Researcher: The target is a DUF5615 domain-containing protein: MRLLFDQNLSFKLCQMIGDLFPDSSHVGSHGLSEVPDRALWEFAKANGFAIVTQDVDLAELAGLLGSPPKVIWLRAGNQTTAMIADLLRRHAPTIQSFEGDDSTACLEIY

The starting binder is a nanobody, numbered sequentially rather than by an antibody scheme: QVQLVESGGGLVQPGGSLRLSCAASGFTISDYRMIWVRQAPGKGPEWIAYIRDGEPDDRDDSTKGRFTISRDNAKNTLYLQMTSLKPEDTALYYCARLSVRSKRSAYRGPGTQVTVSS

A model of the two together, with the target as the first chain:
């Protein structure tokens, strides 16, 4: 599963979890850091990314609109980049199973 | 109890206009983020317009220039102004209320049918 980290998450995550989620990216690498939520949504859909976010709006849009794109909602509160990387690593089997689950558009991680 | 009821749909000729309404009850519409979605036969749901923090957040619909989201807080009602309608706009249109916090409480209405045909 290719992950797209939103503007509130560090681009360093791409490298820190690249062994588990190769080809992951950050919105900053695509000029998407200051765009409306729709532009982010449509980019992720068109390019086969799952959005990783702390924003409940994107999680609920996934439930309403369905996949693609899939959304990984981080509910862990204030976390360092290292803590977020560890959270993603600990849940990697669940995230990878989520990719194949056509019945679920949003995965909550906390 | 939370309820959303859409109205204003119908049969309209190409080039025509409609204003869809989404009447909300059981909550104050200005406290929530609201979205218009459409679903055409054989297609998945499509994001039409989104309002966040009092003003439309979705400016991509303006690149097509045809649909505008708004709300009237006094009437507790969300609107979708549609102009220059085309046959491909034929769909079921519905509104939804999104969560204010980390609780999942999205609600959607049953929708109103828009049919654009000569």
């Amino acid at each position: 599963m290719r992950l797209l980290f939103d503007q509130n998450l560090s681009f360093k995550l791409c490298q820190m979890i690249g062994d588990l989620f190769p080809d992951s990216s950050h919105v900053g690498s695509h000029g998407l850091s200051e765009v409306p939520d729709r532009a982010l949504w449509e980019f992720a859909k068109a390019n086969g990314f799952a959005i990783v976010t702390q924003d409940v709006d994107l999680a609920e849009l996934a439930g309403l609109l369905g996949s693609p794109p899939k959304v990984i909602w981080l509910r862990a509160g204030n976390q360092t980049t290292a803590m977020i990387a560890d959270l993603l690593r600990r849940h990697a089997p669940t995230i990878q199973s989520f990719e194949g689950d056509d019945s679920t558009a949003c995965l909550e991680i906390y | 109890q939370v309820q959303l009821v859409e109205s204003g749909g119908g049969l309209v000729q190409p080039g025509g206009s409609l204003r869809l309404s989404c009447a909300a009850s059981g909550f104050t519409i200005s406290d929530y983020r609201m979205i218009w979605v459409r679903q055409a036969p054989g297609k998945g749901p499509e994001w039409i317009a989104y309002i966040r923090d009092g003003e439309p957040d979705d400016r991509d619909d303006s690149t097509k220039g045809r649909f505008t989201i708004s709300r009237d807080n006094a009437k507790n009602t969300l609107y979708l102004q549609m102009t220059s309608l085309k046959p491909e706009d034929t769909a079921l249109y519905y509104c939804a209320r999104l969560s204010v916090r980390s609780k999942r409480s999205a609600y959607r209405g049953p929708g109103t049918q828009v049919t654009v045909s000569s």

How does it sit?

Modeller: Every structure and effect here comes from comparing computed predictions, not from measurement. The binder's framework Trp47 lies against target Asp37, Arg38, Trp41, Leu61 and Leu65, while its Ile35, Val37, Pro45 and Ala96 cover the helical patch at target Leu64 and Leu65. Binder Arg33 and Arg52 form salt bridges with target Asp57, and CDR3 meets target Glu60 through Leu98 and Ser99.

Researcher: Does glycine in place of Val100 in CDR3 make the binder less effective?

Modeller: No, it is predicted to be more effective. Valine has no stable contact, whereas glycine makes a backbone hydrogen bond to target Asp57, and binder Arg33 gains a salt bridge to target Asp37. Removing the branched side chain may let the loop settle closer. This becomes the baseline, the design that further substitutions build on.

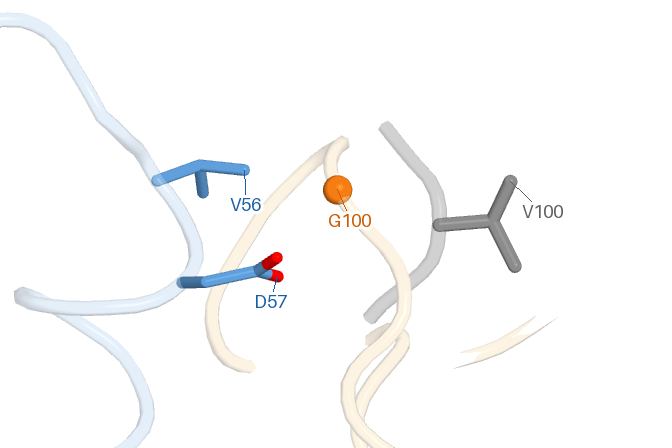
Glycine (orange) in place of Val100 (gray), with target Val56 and Asp57 in blue. Each close-up shows one of several predicted models, with close polar atoms joined by dashes; some don't hold up in repeat predictions, and the text doesn't count them.

Researcher: Is asparagine in place of Arg33 in CDR1 an improvement or a regression?

Modeller: Neither; it is predicted to perform on par. Arginine's salt bridges to target Asp37, Asp55 and Asp57 give way to a hydrogen bond with that same Asp57. A neutral polar partner seems sufficient here. The baseline keeps arginine.

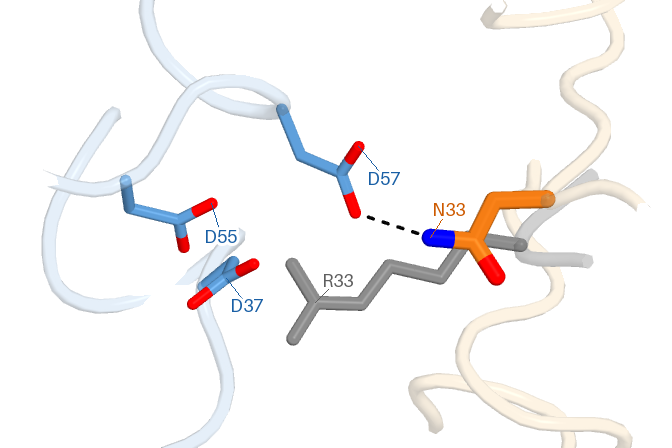
Asparagine in place of Arg33, with target Asp37, Asp55 and Asp57.

Researcher: Is glutamate in place of Ala96 in CDR3 an improvement?

Modeller: No, it is a large predicted step backward. Alanine rests against target Leu64, and with glutamate the binder cannot be placed reliably. A longer, charged side chain probably fits poorly against that hydrophobic surface.

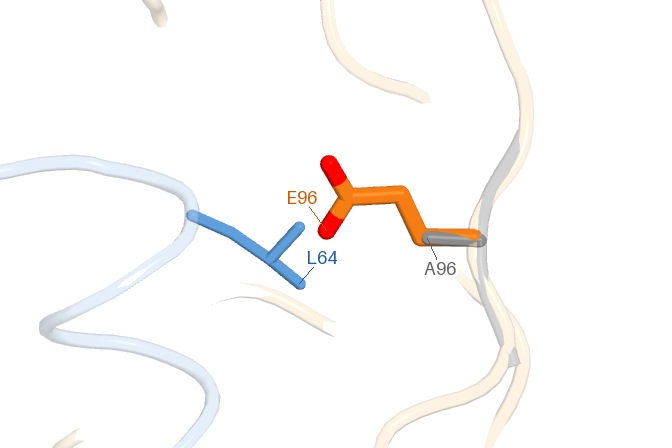
Glutamate in place of Ala96, laid onto the earlier pose, with target Leu64.

Researcher: How does proline in place of Lys103 in CDR3 change affinity?

Modeller: It is expected to raise it. Lysine only grazes target Cys106 and Glu108, while proline nestles against both, along with target Ala59 and Trp73. Its compact ring plausibly suits this largely nonpolar patch and may steady the loop. Binder Asp60 also gains a salt bridge to target Arg38. This design becomes the baseline.

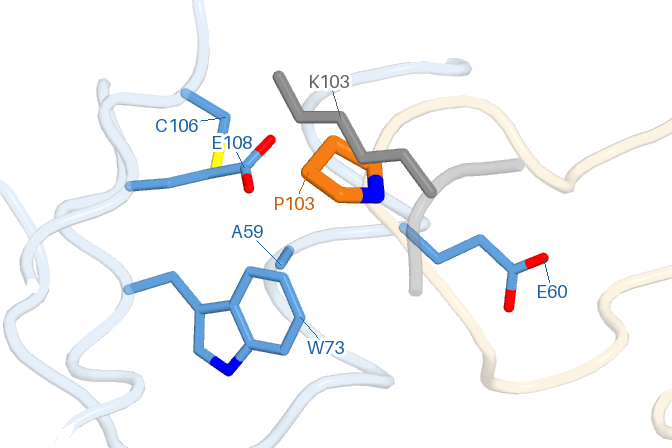
Proline in place of Lys103, with target Ala59, Glu60, Trp73, Cys106 and Glu108.

Researcher: Do alanine in place of Gly100 and asparagine in place of Arg104, together in CDR3, hurt or help?

Modeller: They help predicted binding. The backbone at binder position 100, by now hydrogen-bonded to target Glu60, keeps that bond. Asparagine gives up arginine's salt bridge to target Glu108 and finds no lasting partner, while binder Ile35 gains contact with target Leu64. Neither substitution can be credited alone, and both enter the baseline.

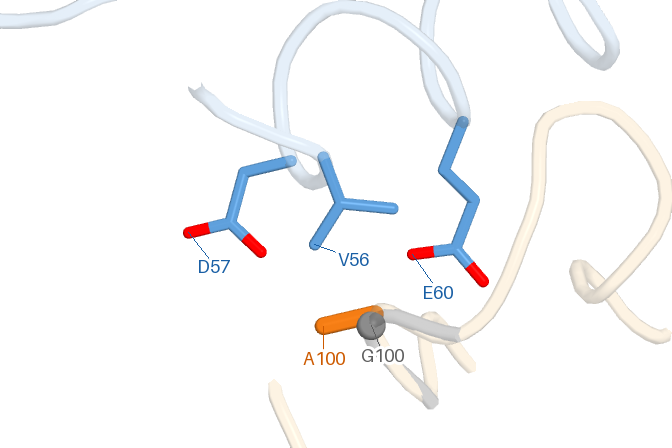
Alanine in place of Gly100, with target Val56, Asp57 and Glu60.

Researcher: What does lysine in place of Ser99 in CDR3 do to affinity?

Modeller: It sharply reduces predicted affinity. Ser99 makes a backbone hydrogen bond to target Glu60, and the lysine design has no dependable bound position. Although its charge complements glutamate, lysine may be too long for this spot.

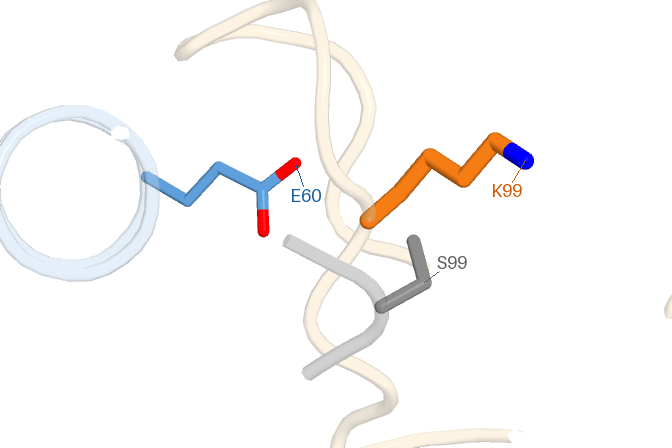
Lysine in place of Ser99, with target Glu60.

Researcher: Do valine in place of Ala100 and lysine in place of Pro103 make the binder less effective?

Modeller: Yes, far less effective in the prediction. Restoring these starting residues removes both position 100's backbone bond to target Glu60 and proline's contacts around target Trp73. Binder Leu98 and Ser105 also let go of Glu60. The loop seems to lose its seating, though the blame cannot be divided between the substitutions.

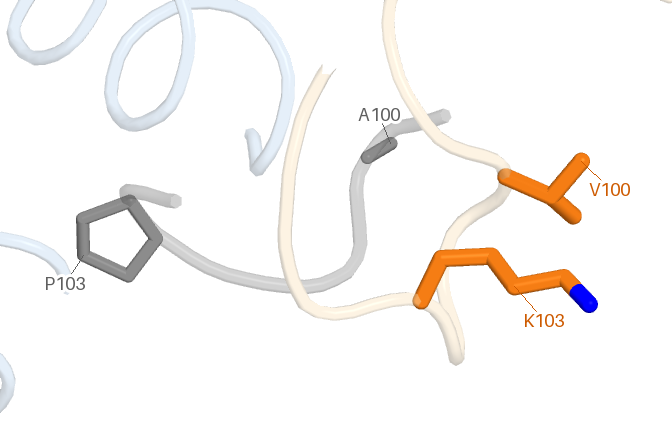
Lysine in place of Pro103 and valine in place of Ala100, with the old binder laid onto the new pose.

Researcher: Is glutamate in place of Arg101 in CDR3 an improvement or a regression?

Modeller: Neither; computed binding is about level. Both residues merely brush target Val56, Glu60 and Trp73, which may be why reversing the charge matters so little. The baseline stays.

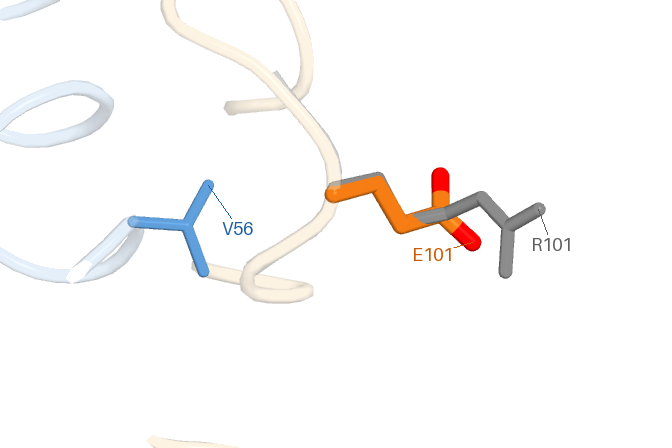
Glutamate in place of Arg101, with target Val56.

Researcher: Does histidine in place of Ser102 in CDR3 improve on the baseline?

Modeller: No, it is a predicted step backward. Serine lightly touches target Val56, Glu60 and Trp73. Histidine loses the touch on Trp73, and binder Ile35 leaves target Leu64, but these small changes do not clearly explain the result.

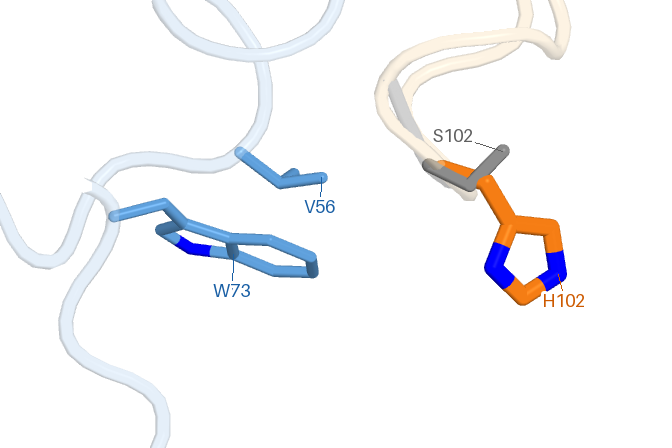
Histidine in place of Ser102, with target Val56 and Trp73.

Researcher: How does lysine in place of Arg33 change affinity?

Modeller: It is expected to leave it about unchanged. Lysine keeps the salt bridge to target Asp57 and drops the one to target Asp37. As with asparagine, a polar bond to Asp57 appears to be enough. Arginine stays in the baseline.

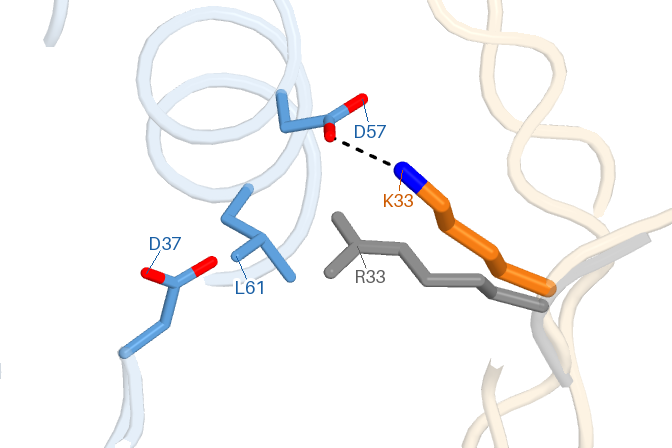
Lysine in place of Arg33, with target Asp37, Asp57 and Leu61.

Researcher: Does arginine in place of Tyr50 in CDR2 hurt or help?

Modeller: It hurts modelled binding badly. Tyrosine only skims target Asp37, and arginine forms a salt bridge with it. However, binder Asp58 now lies near that same negative charge, and binder Ala106 loses its backbone bond and packing with target Glu60. Those costs may outweigh the new bridge.

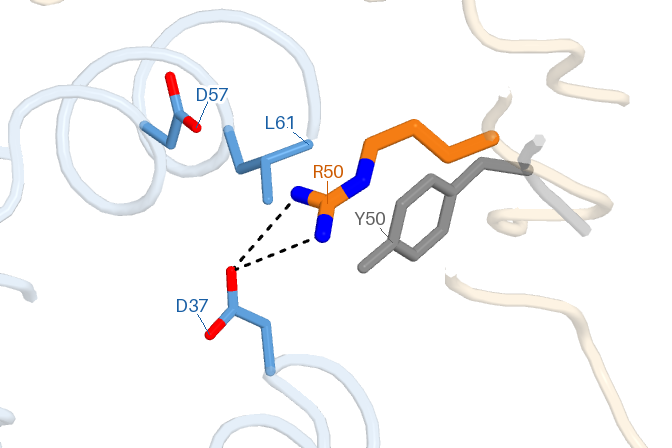
Arginine in place of Tyr50, with target Asp37, Asp57 and Leu61.

Researcher: What do aspartate in place of Ser99 and arginine in place of Ser102 do to affinity?

Modeller: They are predicted to reduce it. Position 99 keeps its backbone bond to target Glu60 and position 102 remains peripheral, but binder Ile35 and Ala106 lose contact with target Leu64. An acid near Glu60 could be unfavorable, although neither substitution is isolated here.

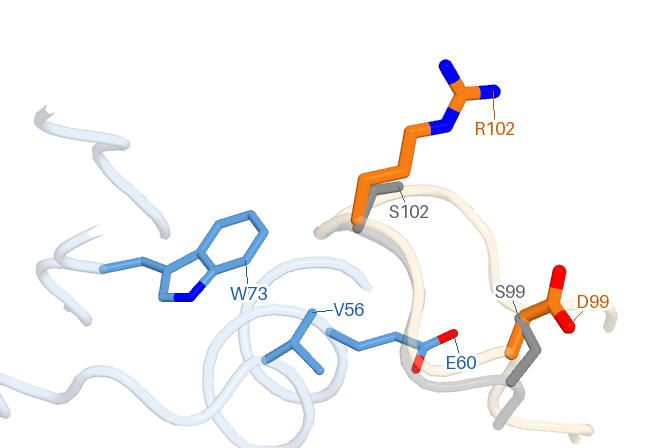
Arginine in place of Ser102 and aspartate in place of Ser99, with target Val56, Glu60 and Trp73.

Researcher: Does isoleucine in place of the binder's own Asp57, in CDR2, make it less effective?

Modeller: Yes, it is computed to be less effective. The aspartate just reaches target Pro36, and isoleucine holds no consistent contact. Binder Ile35 leaves target Leu64, but that also happens in designs that perform on par, so the cause is unclear.

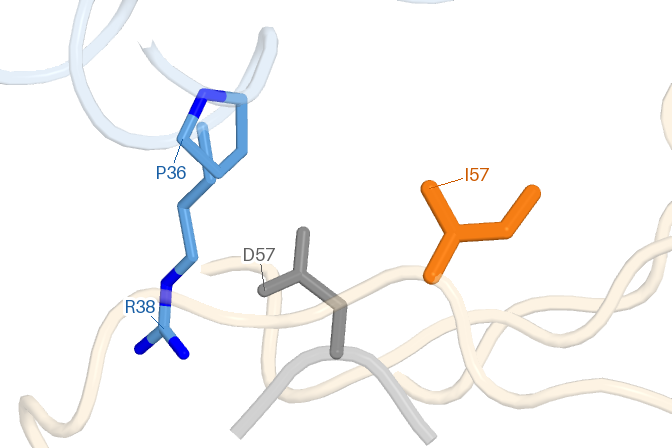
Isoleucine in place of binder Asp57, with target Pro36 and Arg38.

Researcher: Is phenylalanine in place of Ala100 an improvement or a regression?

Modeller: A large predicted regression. The backbone bond to target Glu60 survives, and phenylalanine adds contact with target Val56 and Asp57, but binder Arg33 no longer lies snugly against that aspartate. Together with the valine designs, this suggests that position 100 needs to stay small.

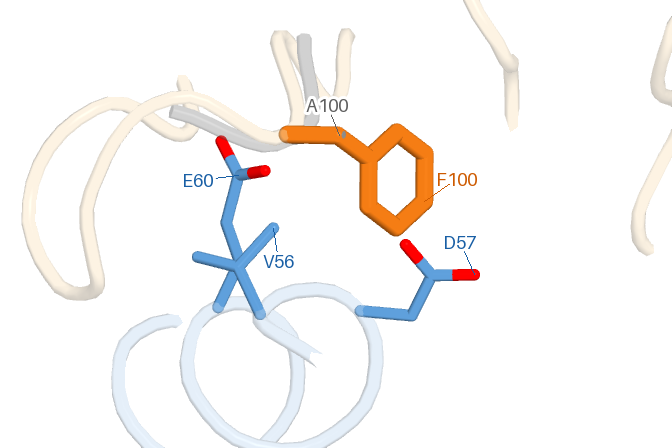
Phenylalanine in place of Ala100, with target Val56, Asp57 and Glu60.

Researcher: Is glutamate in place of Arg33 an improvement?

Modeller: No, predicted binding is far worse. Arginine pairs with target Asp37 and Asp57, whereas the glutamate design yields no trustworthy arrangement of the complex. Repulsion from those aspartates is the likely reason.

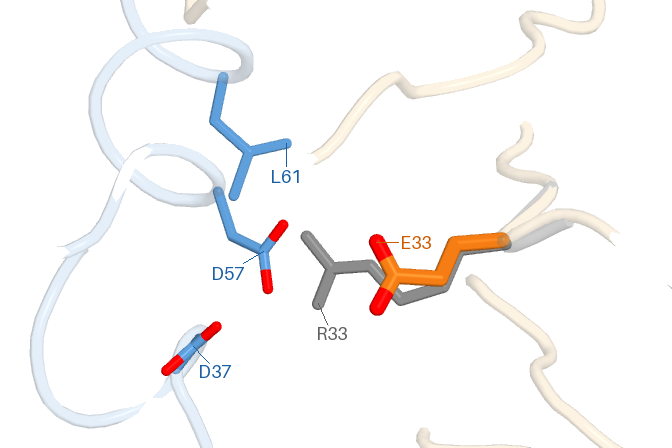
Glutamate in place of Arg33, laid onto the earlier pose, with target Asp37, Asp57 and Leu61.

Researcher: How does glycine in place of Ser99 change affinity?

Modeller: It is expected to lower it greatly. Glycine keeps the backbone bond to target Glu60 and adds one to target Asp57. Yet binder Ser105 and Ala106 lose their hydrogen bonds to Glu60, and Pro103 slips off target Cys106. Serine may hold a loop shape that flexible glycine cannot.

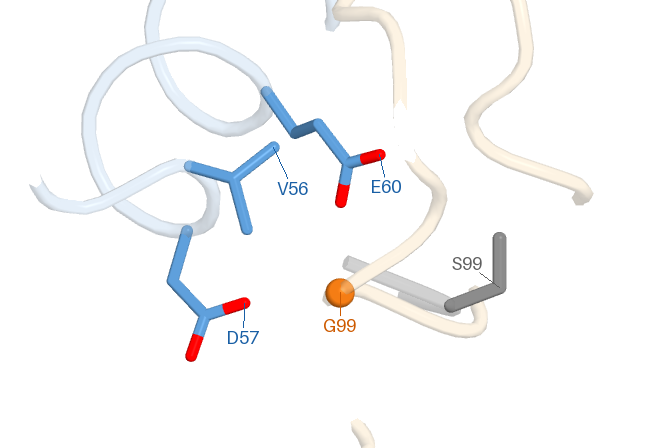
Glycine in place of Ser99, with target Val56, Asp57 and Glu60.

Researcher: Does arginine in place of Ser105 in CDR3 hurt or help?

Modeller: It hurts severely in the prediction. Serine hydrogen-bonds to target Glu60, while arginine finds no stable partner, and neighboring binder Ala106 loses its hold on Glu60 too. A short hydroxyl side chain apparently fits where a long, positive one does not.

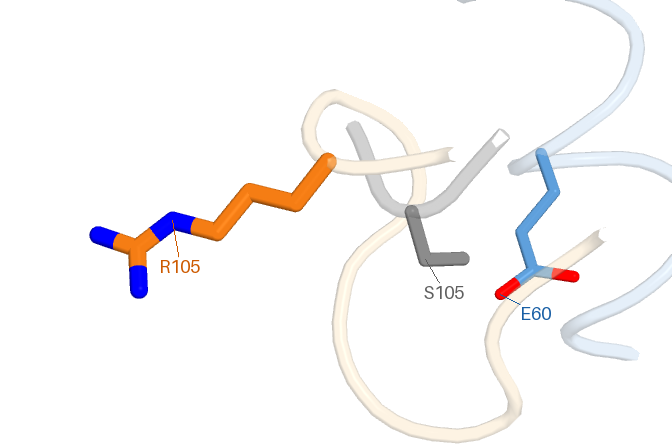
Arginine in place of Ser105, with target Glu60.

Researcher: What does phenylalanine in place of Arg33 do to affinity?

Modeller: It reduces predicted affinity. The ring still leans on target Asp57 but cannot replace arginine's salt bridges to it and to target Asp37. Binder Arg52 picks up a bridge to that Asp57, seemingly without making up for the missing polar partner at position 33.

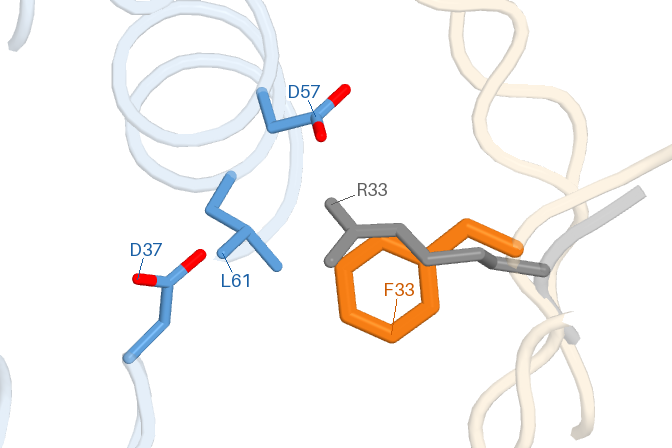
Phenylalanine in place of Arg33, with target Asp37, Asp57 and Leu61.

Researcher: Which design comes out best overall?

Modeller: The one with alanine in place of Val100, proline in place of Lys103 and asparagine in place of Arg104: QVQLVESGGGLVQPGGSLRLSCAASGFTISDYRMIWVRQAPGKGPEWIAYIRDGEPDDRDDSTKGRFTISRDNAKNTLYLQMTSLKPEDTALYYCARLSARSPNSAYRGPGTQVTVSS

It is predicted to bind far better than the start, with moderate confidence in the modelled interface.

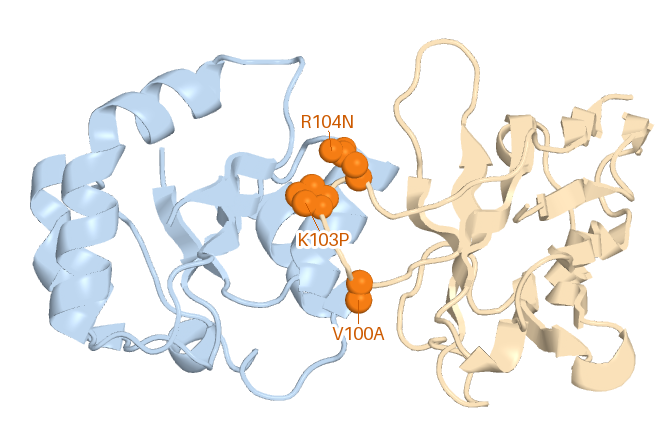
The final complex, with the target pale blue, the binder pale orange and the side chains that differ from the start as orange spheres.

Researcher: What does this target want from a binder?

Modeller: The predictions favor a CDR3 seated around target Glu60, with backbone hydrogen bonds from binder positions 99, 100 and 106 and a hydrogen bond from Ser105. They prefer serine at 99 and 105, alanine or glycine at 100, and proline at 103 against the patch around target Trp73. Binder position 33 does best with a positive or neutral polar partner for target Asp57, while 101 tolerates either charge.

The target's helical leucines stay covered by nonpolar binder residues, including Ala96 and Trp47, though the tryptophan is never varied. The predictions disfavor acids at binder positions 33 and 96, aromatic rings at 33 and 100, lysine or glycine at 99, and arginine at 50 or 105. For less clear reasons, they also disfavor histidine at 102 and isoleucine at 57. An added salt bridge or hydrogen bond does not appear to pay when CDR3 loosens its hold on target Glu60.